The target is a single-stranded DNA-binding protein from Ruminococcus. The site is made almost entirely of β-strands, where exposed hydrophobic and aromatic side chains lie among charged and polar ones.

Target sequence: MLNKFLVAGRMTADPEIKTVGDNRLCKFTIACERPKRKGEEKTETDFFTCTAWNRNADVVVDWFGKGDIITLVGAVHINQYEKNGEKRNSTEVKVEEIHFSGGKKNNNTNAGSDEEPLF

The binder is a three-helix minibinder of 78 residues, starting as: SEATRREEMRLFNMLQELWDMLEELDRMVDDRELMNELFDMYYEGIDLFMDSDLAEARRVMEELRRRIRAARRAAEAQ

Backbone model:
Amino acid sequence: MLNKFLVAGRMTADPEIKTVGDNRLCKFTIACERPKRKGEEKTETDFFTCTAWNRNADVVVDWFGKGDIITLVGAVHINQYEKNGEKRNSTEVKVEEIHFSGGKKNNNTNAGSDEEPLF
Amino acid sequence: SEATRREEMRLFNMLQELWDMLEELDRMVDDRELMNELFDMYYEGIDLFMDSDLAEARRVMEELRRRIRAARRAAEAQ
């Protein structure tokens, strides 16, 4: 079955990376604010825990940090189950593609903002 | 140490193997509750590995592998 999750969100912290020989594993969380409803003070925010491997891990660590917007395609797993009468729930994204979409860092060039669509 | 580095490499390779085994099992079984629990165990293994709790990471990953293999056998017996 097709499982493709396309999302853009803000890094909540600098990514965590672990390197073992030639292999890299990176973990990070993105915050995705929902549109603010008319008359509401607060904005609901969705958080997605993401895992990236090897080349994708390198891209995340090299180019993205706390507060940066990252656009990605991945597979999402929503793990809802009951164990010993306790309900458990997790959402995990395995990164497949990373895209640069507008507004890089306090940007010193405009070329990046128009050059790469999400796809 | 060299022993620690070898264990880290072993567990890293196991995480990649476990992912493939989980995806294959998910295509074989129609038990959402089980698959959700097994994927959650996988991500628990990742978290422990990232924190360098290698003994606990190994325990979780080996248990996950055992559960995947048991579920696969049960599905194939059907």

All structures and binding effects here are computed, not measured. Each design makes substitutions in the parent sequence, the best binder so far.

The first design carries F39W, and predicted affinity increases. On helix 2, Phe39 rests against the target's His77. Tryptophan keeps that contact, and the binder's Tyr43 now reaches the same histidine. The larger ring may help the two aromatics enclose it more snugly. Trp39 is carried forward.

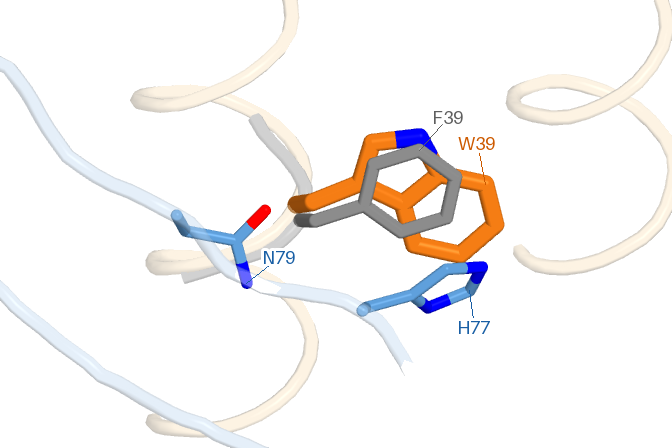
F39W beside His77 and Asn79, with the old side chain gray, the new one orange and target residues blue. These views use one predicted model apiece and draw its polar contacts as dashes; the text follows the consensus of the predictions, so the two can differ.

With Q16M/W39Y/S52D, the modelled interaction gets weaker. In the parent sequence, Gln16 on helix 1 grazes target Trp53, Trp39 meets target His77, and Ser52, in the loop after helix 2, hydrogen-bonds to target Lys18. The variant has no reliable bound structure. Losing the tryptophan is a plausible cost, but the three effects cannot be separated, and none of the substitutions is kept.

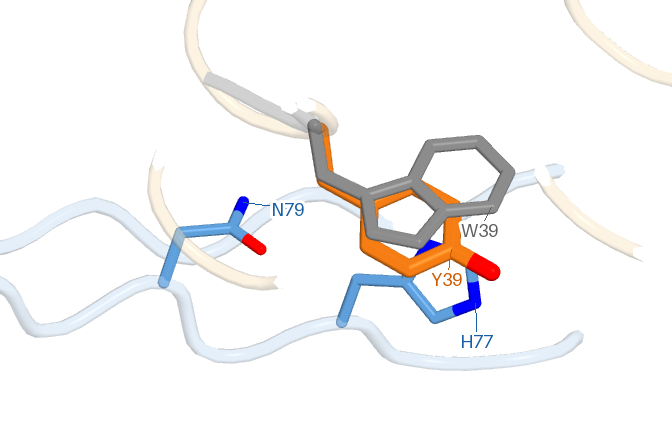
W39Y with the target's His77 and Asn79.

Q16Y alone is computed to be strongly unfavorable. It replaces a flexible amide at the edge of target Trp53 with a rigid ring. Aromatic pairs can pack well, but only with room and the right angle, which may be lacking here. No dependable model of the complex is available to confirm this.

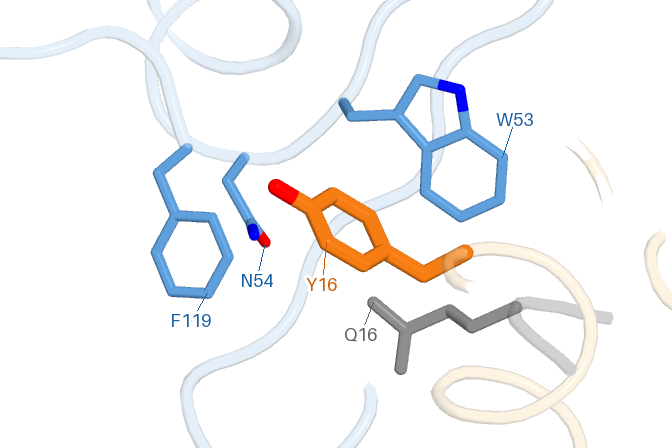
Q16Y near target Trp53, Asn54 and Phe119.

The next design, E37K/W39N/Y43H, sharply decreases predicted affinity. All three positions are on helix 2. Glu37 lies against target Tyr81 and forms a salt bridge with target Lys83, which a lysine cannot do. Trp39 and Tyr43 both contact target His77, the tyrosine also through a hydrogen bond. The variant's placement is uncertain, but reversing a charge while shrinking two aromatic side chains could undermine this whole stretch.

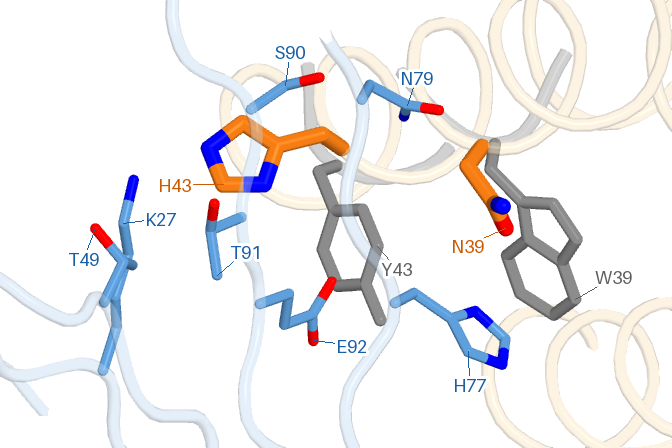
Y43H and W39N among target residues including His77, Asn79 and Glu92.

F49D makes the modelled interaction much weaker. Phe49, late in helix 2, lies against the target's Lys18 and Leu25, whereas the aspartate variant finds no convincing docked position. An acid might pair with the lysine, but that probably cannot repay the loss of a hydrophobic partner for the leucine.

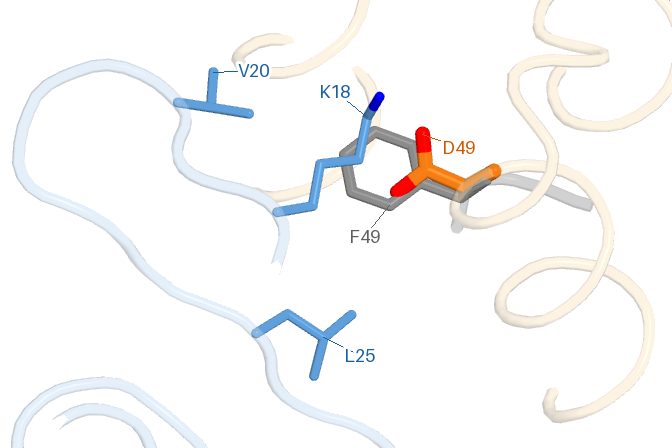
F49D laid onto the parent's pose, with target Lys18, Val20 and Leu25.

For M9A/F12V/M50F, predicted affinity increases. On helix 1, Ala9 retains only a trace of methionine's contact with target Val20. Val12 keeps the target's Asn23 and Trp53 as neighbors and trades its Arg24 for Val20. On helix 2, Phe50 covers target Glu16, Ile17, Lys18 and Leu25, as methionine does, and extends to Cys26 and Lys27. The binder's Gln16 also gains a hydrogen bond to target Asn23. The wider reach of Phe50 is an appealing explanation, though the gain belongs to the set. All three enter the parent sequence.

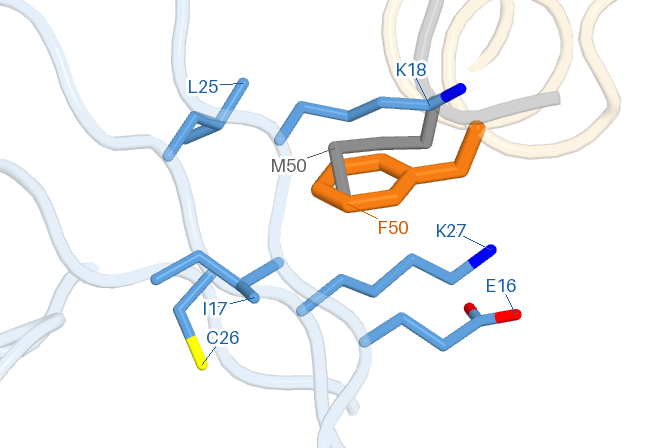
M50F with target Glu16, Ile17, Lys18, Leu25, Cys26 and Lys27.

A9Q is computed to be favorable. Where alanine only brushes target Val20, glutamine settles against it. Its methylene groups probably supply the packing while the amide can remain in water. Gln9 is retained.

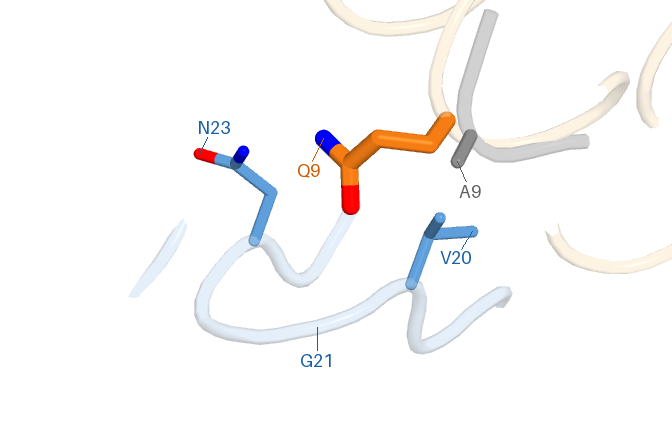
A9Q beside target Val20, Gly21 and Asn23.

Under V12F/Q16Y/L54F, predicted affinity decreases steeply. The variant cannot be placed with confidence. Val12 and Gln16 both meet the target's Asn23 and Trp53, so two rings a helical turn apart may crowd that patch. Leu54, on helix 3, has no lasting target contact. Tyr16 is the natural suspect, having already been costly alone.

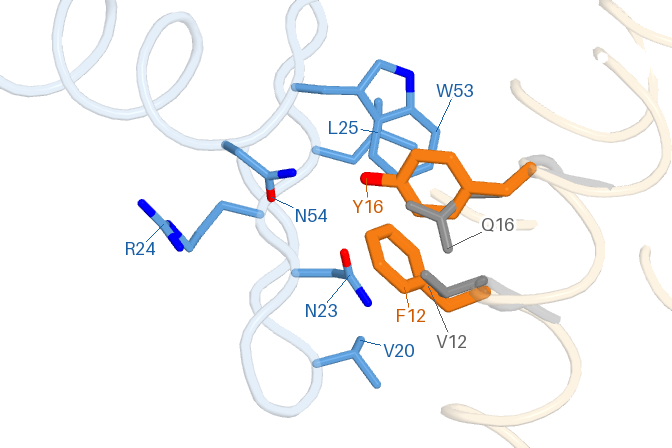
Q16Y and V12F overlaid on the parent's pose, near target residues including Val20, Asn23 and Trp53.

The design with E8R/Q9E/V12I has a far weaker modelled interaction. All three original helix 1 residues lean on target Val20, and no trustworthy complex emerges once they change. Rearranged charges or the extra bulk of isoleucine could be responsible, but the contacts do not say which.

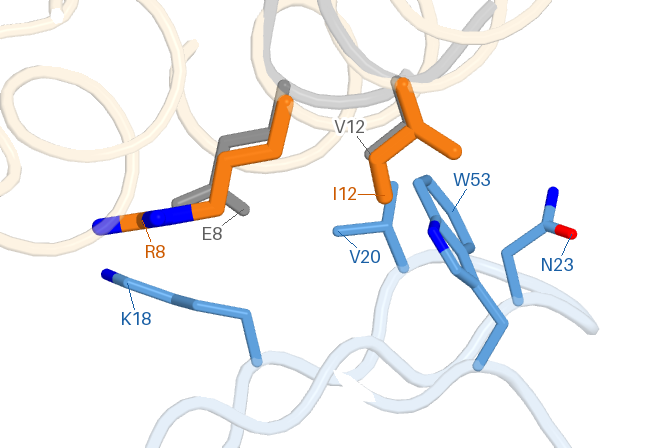
V12I and E8R laid onto the parent's pose, with target Lys18, Val20, Asn23 and Trp53.

E8V/N36S/F50N is computed to be highly unfavorable. Glu8 touches target Val20, while Asn36, on helix 2, lies along target Asn79, Gln80 and Tyr81 and hydrogen-bonds to the Gln80 backbone. Serine may be too short to make that bond, and asparagine lacks the broad nonpolar face of Phe50. Both explanations are inferences, since the new binding mode is unresolved.

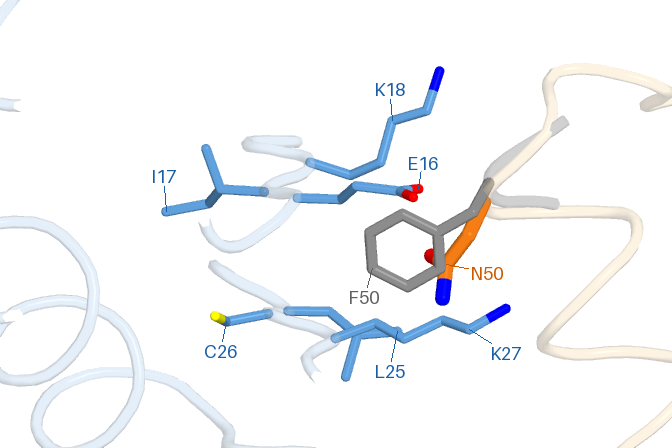
F50N superimposed on the parent's pose, among target residues including Ile17, Lys18 and Leu25.

With E33F/E37Q/F50N, predicted affinity falls a long way. Glu33 and Glu37 on helix 2 both contact target Tyr81, and Glu33 hydrogen-bonds to the backbone of target Glu82, something a phenylalanine side chain cannot do. Again the bound arrangement is uncertain. Sharing F50N with the previous design casts suspicion on that substitution without isolating it.

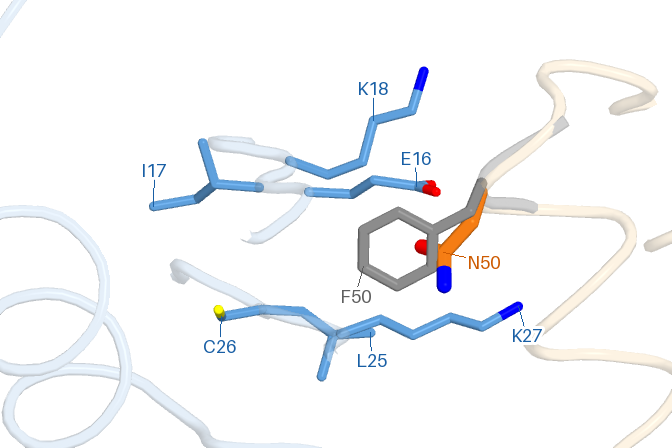
F50N on the parent's pose, with target Glu16 to Lys18 and Leu25 to Lys27.

Q9E/E23R/W39Y weakens the modelled interaction greatly. Glu9 still rests on target Val20. On helix 1, Arg23 just reaches target His77, where Glu23 has no stable partner. Tyr39 only skims the target's His77 and Asn79, in place of tryptophan's firmer hold on the histidine. The binder's Tyr43 also loses its packing against that histidine, and its Phe49 leaves target Leu25, suggesting that two patches loosen together.

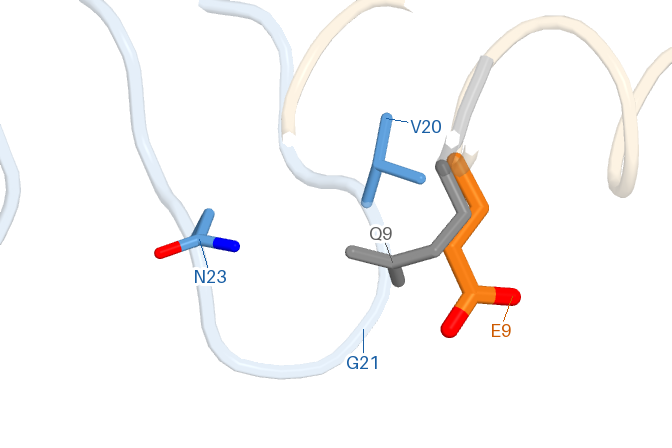
Q9E near target Val20, Gly21 and Asn23.

For Q9I/Q16M/W39Y, the decrease in predicted affinity is large. The new residues keep their respective target partners, Val20, Trp53 and His77. However, Met16 lacks glutamine's hydrogen bond to target Asn23, and the binder's Tyr43 loses its hydrogen bond to target His77. This is the second design in which Tyr39 accompanies a disturbed Tyr43, hinting that the two positions work together.

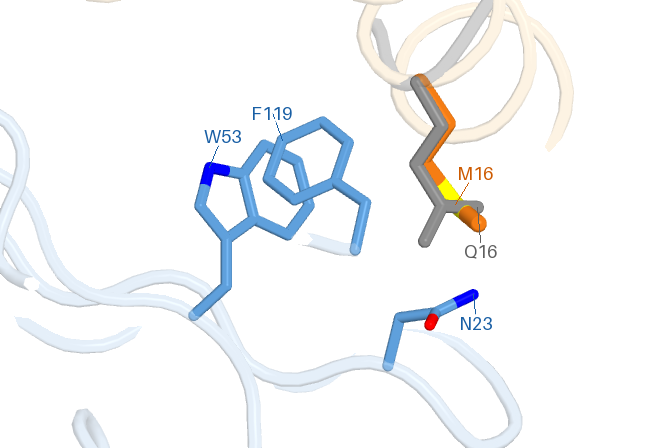
Q16M with target Asn23, Trp53 and Phe119.

The modelled interaction becomes much weaker with Q16S/F50K/S52G. No reliable complex is predicted. Serine shortens the reach toward target Asn23 and Trp53, and glycine removes a hydroxyl from the loop position that bonds to target Lys18. Lys50 replaces a well-packed ring with a positive charge near the target's Lys18 and Lys27, where repulsion is likely.

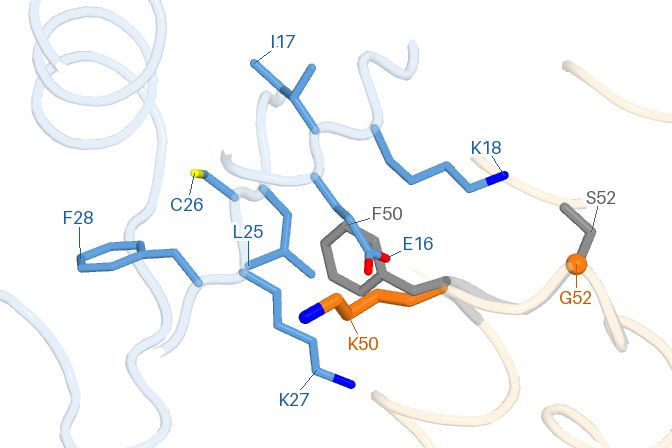
F50K and S52G laid onto the parent's pose, near target residues including Lys18, Leu25 and Lys27.

The design with Q16L/F49W/S52D is computed to be favorable. Leu16 gives up the hydrogen bond to target Asn23 but stays against target Trp53, a suitable partner for an aliphatic side chain. Trp49 keeps the target's Lys18 and Leu25 and adds its Val20. Asp52 turns the hydrogen bond with target Lys18 into a salt bridge. Elsewhere, the binder's Ile46 shifts from target Thr51 to Leu25, and its Asp47 comes near the like-charged target Glu92, apparently a bearable cost. S52D also appears in an earlier design with lower predicted affinity, a reminder that a group's outcome need not reflect each member. All three are carried forward.

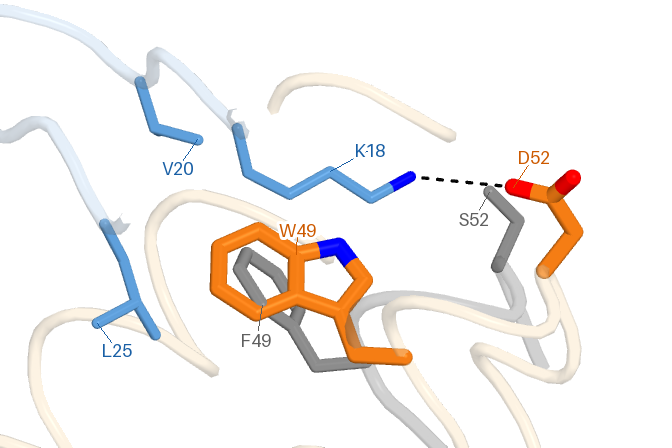
F49W and S52D with target Lys18, Val20 and Leu25.

F50Y decreases predicted affinity drastically. It adds only a hydroxyl to the ring that spans the target strands around Ile17 and Leu25, yet the binder no longer docks convincingly. That hydroxyl may clash, or be buried without a hydrogen-bonding partner. The parent sequence stands.

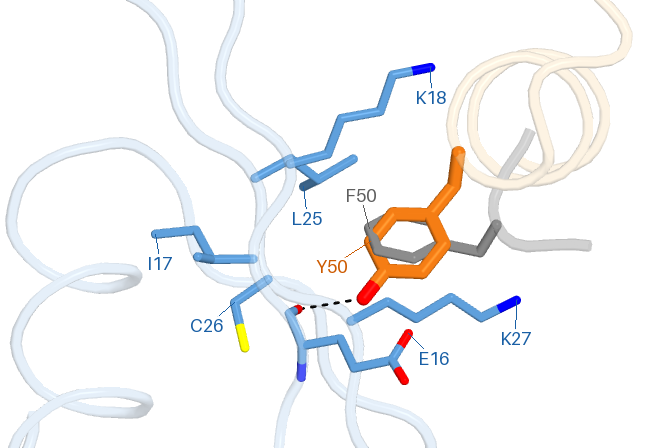
F50Y overlaid on the parent's pose, with target Glu16 to Lys18 and Leu25 to Lys27.

The best design is therefore M9Q/F12V/Q16L/F39W/F49W/M50F/S52D relative to the start. Its predicted affinity is far higher, and its interface is modelled with confidence.

Final sequence: SEATRREEQRLVNMLLELWDMLEELDRMVDDRELMNELWDMYYEGIDLWFDDDLAEARRVMEELRRRIRAARRAAEAQ

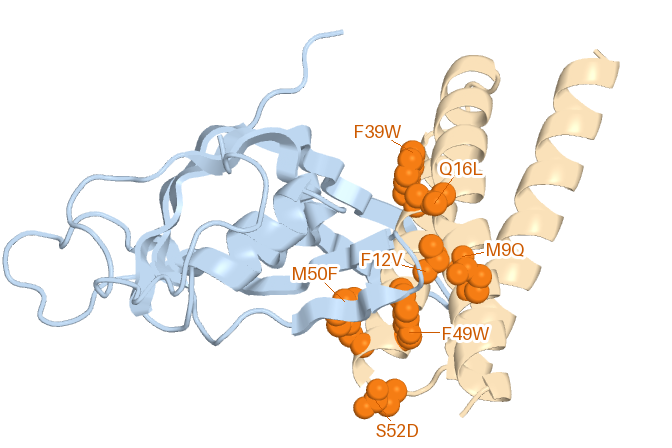
The final complex, with the target pale blue, the binder pale orange and side chains that differ from the start as orange spheres.

The predictions favor a binder whose helix 2 presents aromatic side chains to two patches. At one, Trp39 and Tyr43 engage target His77. At the other, Phe50 and a large ring at position 49 cover target Lys18 and Leu25. Polar contacts border these patches: Asp52 and Asp47 pair with target Lys18 and Lys27, while Glu33 and Asn36 bond to the target backbone. Asp40, which is never varied, bonds to target Tyr81 and Ser90.

On helix 1, the predictions favor glutamine over alanine at position 9, reaching target Val20, and accept the medium-sized hydrophobic Val12 and Leu16, though neither is tested alone. The clearest things to avoid are tyrosine at binder positions 16 or 50 and aspartate at 49. Less directly, the combined designs argue against asparagine or lysine at 50 and against replacing Trp39 with a smaller, more polar side chain.